# Designing a minibinder against a DNA repair protein

Target, a DNA repair protein: MKNLMEYKGYLGSVEYSEEDDCLLGKIQGIRSLISYEGQTVQELKNDFHAAVDEYLEHCDEVKKEPEKPFKGGFNVRINPELHRAAYVFAQQHETSLNNFVAEAIEEKIKKEKKSA

Starting binder: QPILSAEEFIEAARRYLATASSGTVEIYDEGDRVHITVGKRPFVLLREAFDELVDLAEELIEEGTPEERRVYRAVREYREMQ

A model of the two together, with the target as the first chain:
Amino acid sequence: MKNLMEYKGYLGSVEYSEEDDCLLGKIQGIRSLISYEGQTVQELKNDFHAAVDEYLEHCDEVKKEPEKPFKGGFNVRINPELHRAAYVFAQQHETSLNNFVAEAIEEKIKKEKKSA
Amino acid sequence: QPILSAEEFIEAARRYLATASSGTVEIYDEGDRVHITVGKRPFVLLREAFDELVDLAEELIEEGTPEERRVYRAVREYREMQ
């Protein structure tokens, strides 16, 4: 199972780079590339924290709003039959399709955490 | 911030890294411009110059200092994200 590092609200990936023979990572869920690297786990973590800190400091200096990951909106494409069923059930429960899907995602995540 | 060619970016980044305490890298697009911040030093290139920078970075990656190679890897990674 892949793990993510977290710091000041940002998630960071961890990968081994065979080409460069080092650990590499980048911040997830934003459009900018903010990368970090290290030869050990501790070096990687330190670099990840430094990358986030430098990014936030730079944004503040230039009065730019920091890009925030995972704003809650995304596009999905699902089987048309499933789409129709979700709409019908949402109407029957007097809720929006959006709320129905949000609850389904929450339930799926809770179920997965209990299985882990 | 002046708009740099690929070669101008490489030389400016090398000068900064020779004395800098941090070599963290951020890259993002804004319009027809690519912004690269190395540590605390921002740089700006046009898209065409960034495309040339990717090619130069691939040529130079084995020759640079650790800090310079870090910048070249970031440039390569950003191109792959696009």

All structures here were predicted, and the binding outcomes were computed from their interfaces rather than measured.

## The binder's third helix and first strand

The first mutant carried Ala74→Val + Arg76→Tyr, both in the binder's third helix. Ala74 had grazed target Leu33 and Ser35, while Arg76 had formed salt bridges with target Glu19 and Asp20. The mutant was a far poorer predicted binder, so the starting design remained the template, the best design so far and the basis for further swaps. No reliable binding arrangement emerged; lost charge pairing or added bulk may have contributed.

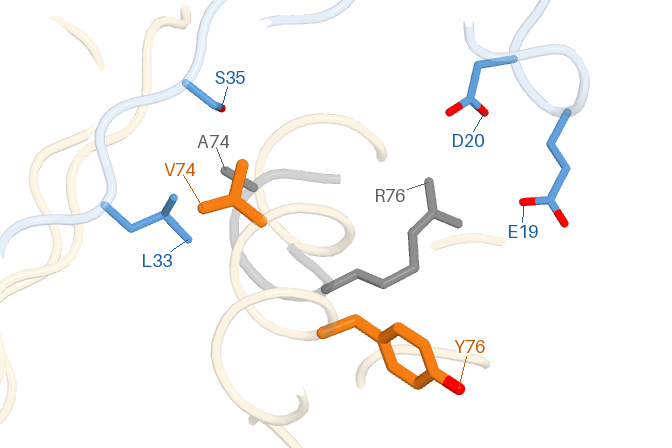
Ala74→Val + Arg76→Tyr, with old side chains gray, new ones orange, and target Glu19, Asp20, Leu33 and Ser35 blue. Throughout, dashed lines are the polar contacts of just the one model drawn; the description keeps to bonds found in a majority of the models.

Next came Ser22→Glu + Val25→Phe + Ile61→Arg + Met81→Arg. Val25, in the first strand, had shared a backbone hydrogen bond with target Ser35, and Met81 had rested against target Lys26 and Leu33. Ser22 and Ile61 had only brushed target Glu54 and Asp20, respectively. This mutant came out far behind in the prediction. Its placement was too uncertain to implicate any one swap.

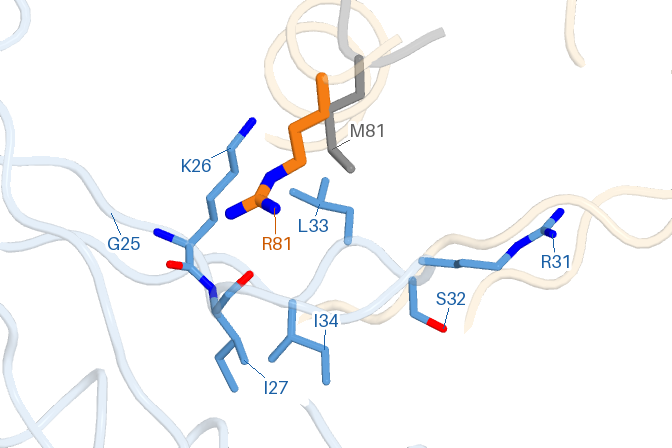
Met81→Arg, overlaid on the template's pose, near target Lys26 and Leu33.

Tyr28→Ile + Gly39→Ile replaced a first-strand tyrosine that lay against target Ser32 and a loop glycine that skimmed target Glu54. The result was a much poorer predicted binder. It found no convincing position, perhaps for want of the aromatic ring or glycine's flexibility.

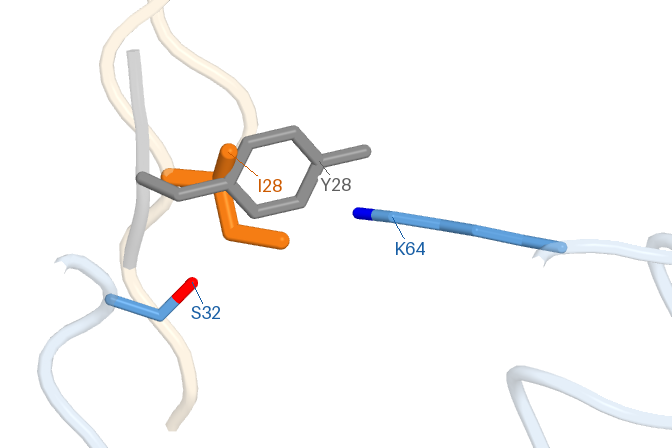
Tyr28→Ile, overlaid on the template's pose, with target Ser32 and Lys64.

In Tyr16→His + Glu26→Leu, the first-helix tyrosine had lacked a stable target contact, whereas the first-strand glutamate had lain against target Ile34 and Tyr55. The pair came out far ahead in the prediction, and this mutant became the template. Leu26 kept those neighbours and added target His58, while binder Tyr28 gained packing against target His58 and Lys64 and a hydrogen bond to that histidine. Leucine probably suited this largely nonpolar patch better than a carboxylate did, although an indirect effect of His16, still without a partner, could not be excluded.

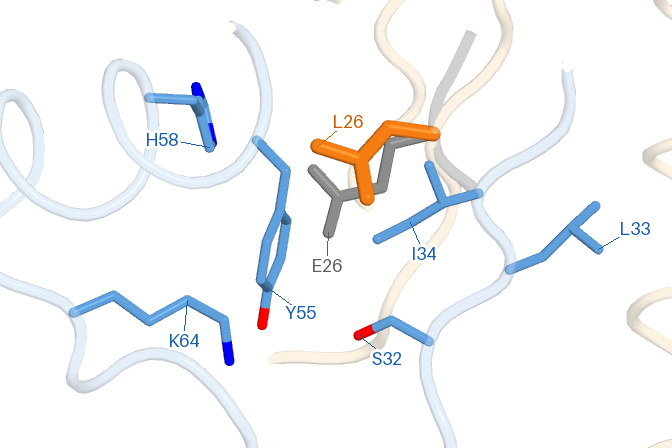
Glu26→Leu among target Ile34, Tyr55 and His58.

Tyr28→Ile + Arg70→Gly + Ala74→Tyr + Tyr78→Thr altered that strand tyrosine and the third helix. Arg70 had paired with target Glu37 and Asp47, Tyr78 had leaned on target Leu33, and Ala74 had scarcely reached it. In the prediction, the mutant fell far behind. The binder shifted, Ile28 lacked tyrosine's hydrogen bond, and Gly70 and Thr78 made no lasting contact. New packing of Tyr74 against target Lys26, Leu33 and Ser35 apparently could not compensate.

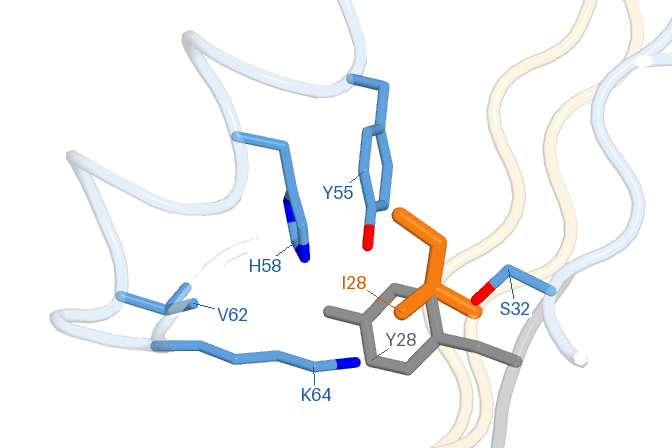
Tyr28→Ile with target Ser32, Tyr55, His58 and Lys64.

Val25→Ile + Leu26→Met + Arg69→Val + Arg70→Phe involved the valine bonded to target Ser35, the leucine in the nonpolar patch, an unengaged arginine and the salt-bridging Arg70. This was a far poorer predicted binder. Both strand residues kept their partners, while Phe70 touched target Glu37 without salt bridges and binder Arg73 switched from target Glu37 to Glu19. These changes did not clearly explain so large a decline.

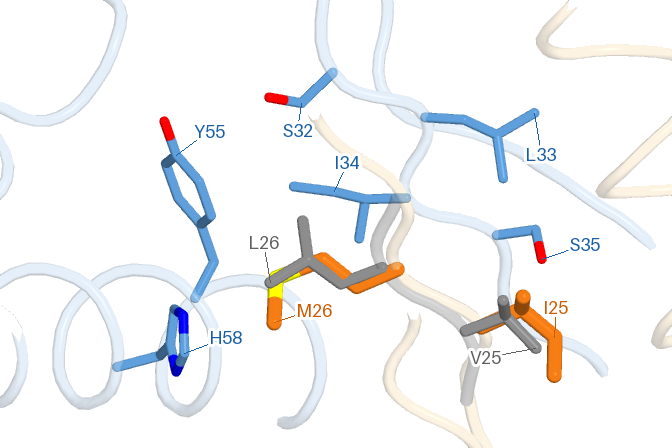
Val25→Ile + Leu26→Met beside target Ile34, Ser35, Tyr55 and His58.

## The salt bridges and the nonpolar patch

Charged residues were exchanged in Lys40→Arg + Arg70→Gln + Arg73→Val + Glu77→His. On the target, the loop lysine had touched Glu54, the arginines had between them paired with Asp20, Glu37 and Asp47, and the glutamate had paired with Lys26. The mutant came out behind in the prediction. Arg40 gained a salt bridge to target Glu57, but the swapped helix positions lost theirs, which probably outweighed it.

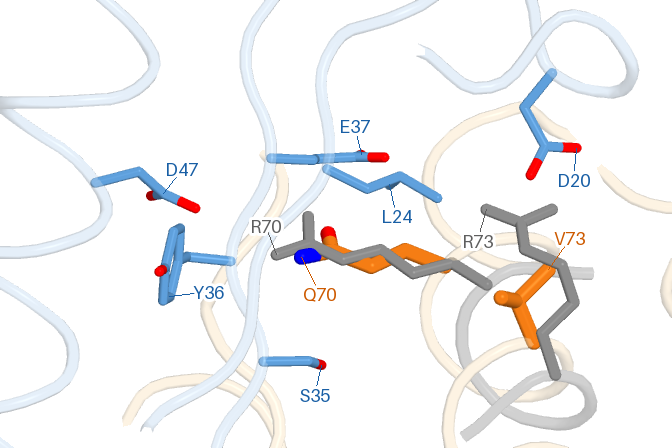
Arg70→Gln + Arg73→Val facing target Asp20, Glu37 and Asp47.

Before Leu26→Val + Arg73→Gln, the leucine had spanned target Ile34, Tyr55 and His58, and the arginine had bridged target Asp20 and Glu37. A much poorer predicted binder resulted. The binder moved, with Val26 reaching only target Ile34 and Gln73 just brushing target Glu19. Shorter reach and lost charge were both plausible causes.

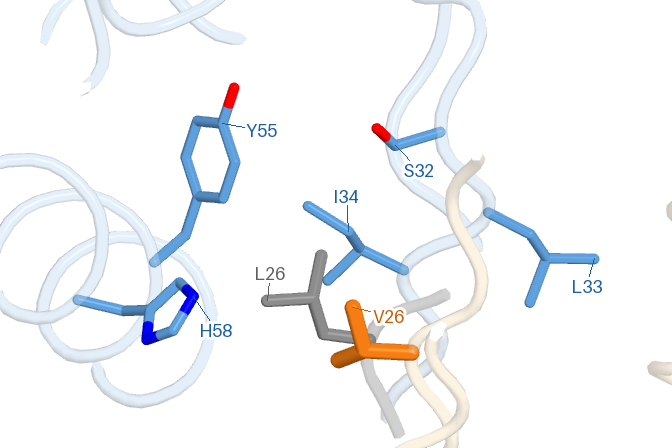
Leu26→Val with target Ile34, Tyr55 and His58.

Arg70→Phe + Glu77→Ser replaced the arginine paired with target Glu37 and Asp47 and the glutamate paired with target Lys26. The mutant finished about level in the prediction, and the template was kept. Phe70 lay across target Leu24, Ser35, Tyr36 and Glu37, and Ser77 hydrogen-bonded to target Lys26. These contacts seemingly offset the missing salt bridges.

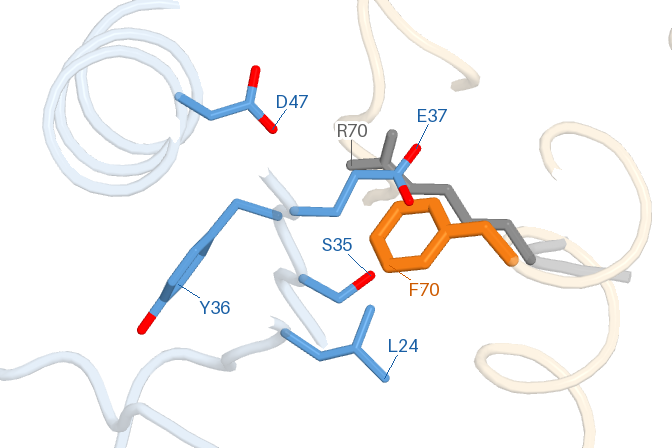
Arg70→Phe near target Leu24, Ser35, Tyr36, Glu37 and Asp47.

Leu26→Asn + Arg73→Lys + Ala74→Met + Glu77→Gln changed the leucine in the nonpolar patch and the helix residues facing target Asp20, Leu33 and Lys26, respectively. It made a poorer predicted binder. In a shifted complex, Asn26 retained target Ile34 and hydrogen-bonded to the backbone of target Ser35. Lys73, Met74 and Gln77 engaged target Glu19, Leu33 and Lys26, in that order. Losing leucine's packing against target Tyr55 and His58 may have cost more than these contacts supplied.

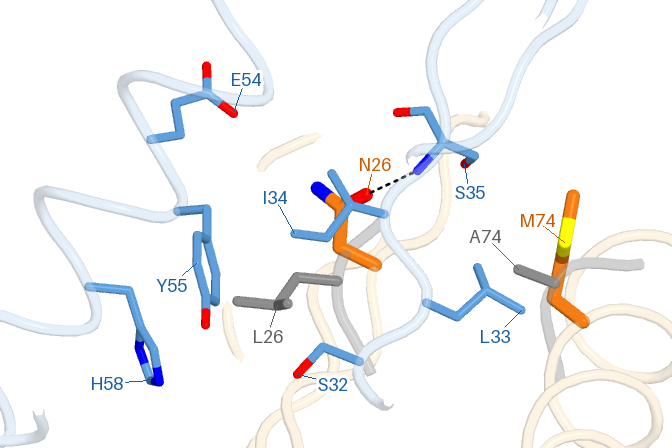
Leu26→Asn + Ala74→Met with target Leu33, Ile34, Ser35 and Tyr55.

## The strand pairing and its flanks

In Leu26→Lys + Ile27→Tyr + Gly39→Thr + Glu77→Arg, the isoleucine had held target Leu33 through packing and a backbone hydrogen bond. Leu26 had covered the nonpolar patch, Gly39 had grazed target Glu54, and Glu77 had paired with target Lys26. This combination came out far behind in the prediction. The binder docked differently: Lys26 paired with target Asp47 and Glu54, Arg77 with target Asp20, and Tyr27's backbone with target Ser35. The new positive charges may have drawn it toward other acidic partners.

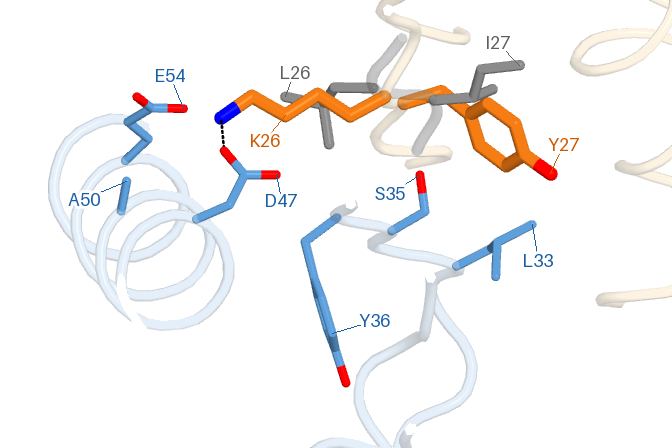
Leu26→Lys + Ile27→Tyr, with the template overlaid on the new pose, near target Leu33, Ser35, Asp47 and Glu54.

Ile27→Leu + Tyr28→Pro replaced the strand's partner for target Leu33 and the tyrosine touching target Ser32, His58 and Lys64. The mutant was a far poorer predicted binder. Leu27 preserved isoleucine's contacts, but Pro28 retained only packing against target His58. Proline lacks both tyrosine's reach and a backbone NH, so it probably fitted this strand badly.

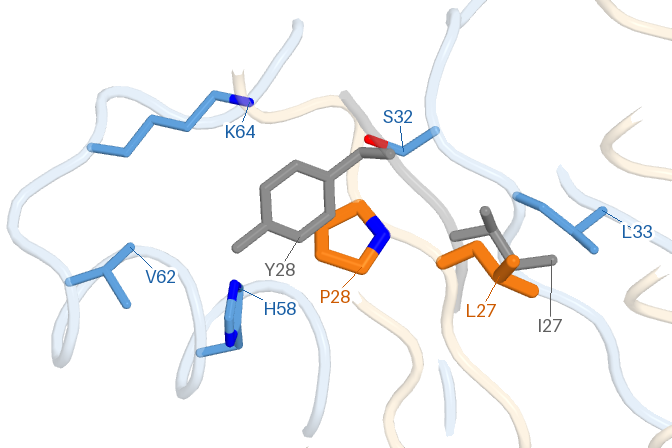
Ile27→Leu + Tyr28→Pro beside target Ser32, Leu33, His58 and Lys64.

Tyr28→Met + Met81→Leu exchanged the same tyrosine and a third-helix methionine resting on target Leu33. The prediction placed it far behind the template. Leu81 kept that contact, whereas Met28 touched only target His58, and binder Glu77 lost target Lys26. A flexible chain seemed a weak substitute for tyrosine's ring and hydroxyl.

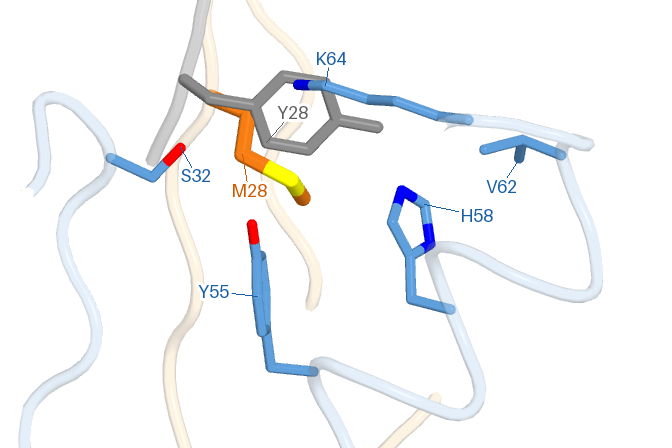
Tyr28→Met with target Ser32, His58 and Lys64.

Thr24→Asn + Ile27→Phe + Arg69→Asn + Glu77→Phe included a loop threonine that had touched target Ala51 and hydrogen-bonded to target Glu54. Ile27 and Glu77 had held target Leu33 and Lys26, respectively, while Arg69 had no regular partner. This mutant was a much poorer predicted binder. Phe27 kept isoleucine's contacts and Phe77 met target Gly25, Leu33 and Ser35, but Asn24 lacked the hydrogen bond and binder Val25 lost its backbone bond to target Ser35. Loosened strand pairing was a possible cause.

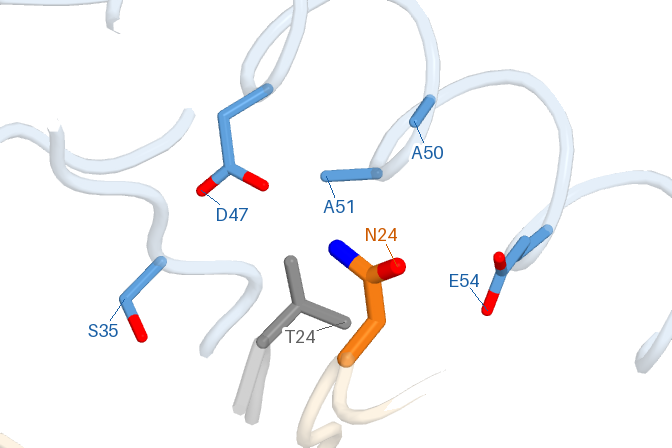
Thr24→Asn near target Ala50, Ala51 and Glu54.

## Around target Leu33 and His58

Before Thr37→Val + Glu58→Asp + Ile61→Met + Glu77→Met, the second-strand threonine had skimmed target His58 and Glu77 had paired with target Lys26. Glu58 and Ile61, in the second helix, had made no consistent contact. The mutant came out ahead in the prediction and became the template. Val37 packed against target His58 and Met77 against target Lys26 and Leu33, while Met61 grazed target Asp20 and binder Asp58 stayed unengaged. Broader nonpolar packing probably helped, though no swap was tested alone.

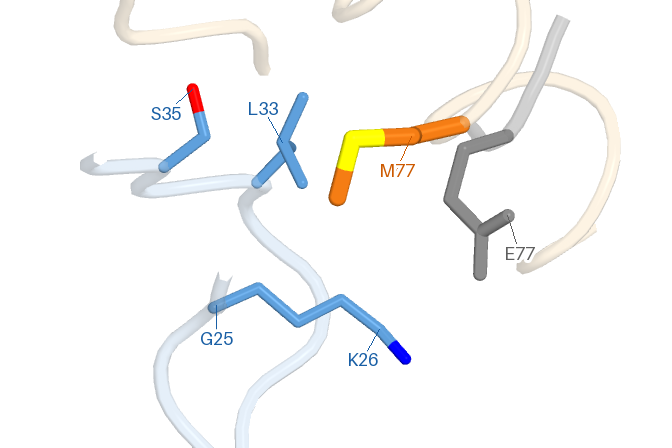
Glu77→Met with target Gly25, Lys26, Leu33 and Ser35.

Tyr28→Phe + Met81→Trp removed the hydroxyl from the tyrosine bonded to target His58 and enlarged the residue lying on target Lys26 and Leu33. The outcome was a far poorer predicted binder. Phe28 still touched target Ser32 and His58 but lost the hydrogen bond and target Lys64, and Trp81 kept only target Lys26. Binder Val25 also lost its backbone bond. Either the missing hydroxyl or the bulky indole could have been responsible.

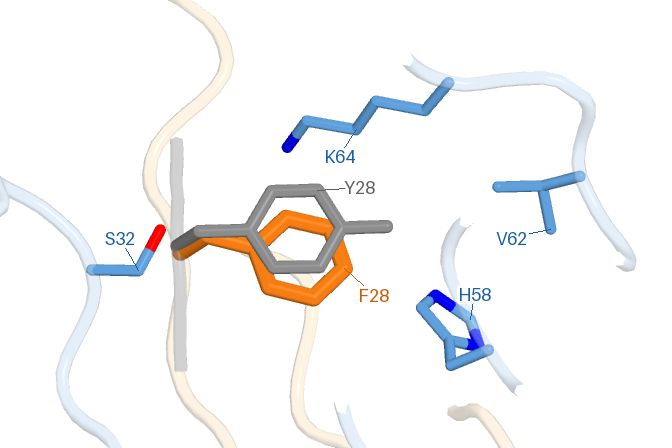
Tyr28→Phe beside target Ser32, His58 and Lys64.

## The whole interface

The best design carried Tyr16→His + Glu26→Leu + Thr37→Val + Glu58→Asp + Ile61→Met + Glu77→Met. It was a far better predicted binder than the starting design, with a confidently modelled interface.

Final binder: QPILSAEEFIEAARRHLATASSGTVLIYDEGDRVHIVVGKRPFVLLREAFDELVDLADELMEEGTPEERRVYRAVRMYREMQ

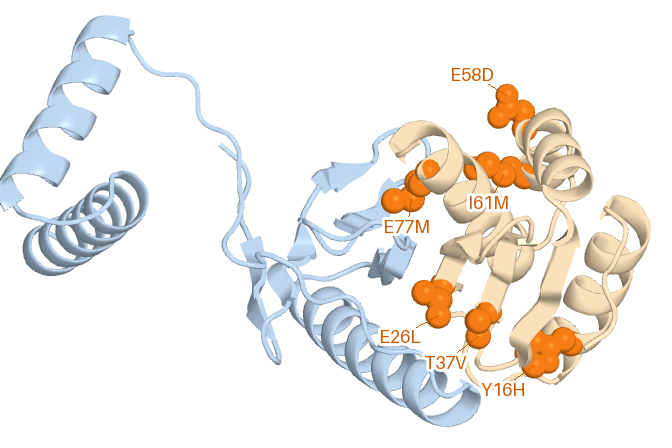
The final complex, with the target pale blue, the binder pale orange and side chains that differ from the start as orange spheres.

The predictions favored a binder strand whose Val25 and Ile27 paired, backbone to backbone, with target Ser35 and Leu33, flanked by Thr24 hydrogen-bonding to target Glu54. Near target Tyr55 and His58, they favored leucine at binder position 26 and tyrosine at 28, with nonpolar Val37 alongside. Along the third helix, the preferred pattern was arginines facing target Glu19, Asp20, Glu37 and Asp47, and Met77, Tyr78 and Met81 covering target Leu33. Binder position 70 also tolerated phenylalanine when accompanied by Ser77.

The predictions argued against charged, polar or shorter side chains at binder position 26, replacing Tyr28 or Arg73, and disturbing the strand pairing. Because every mutant combined swaps, these preferences at individual positions remained inferences.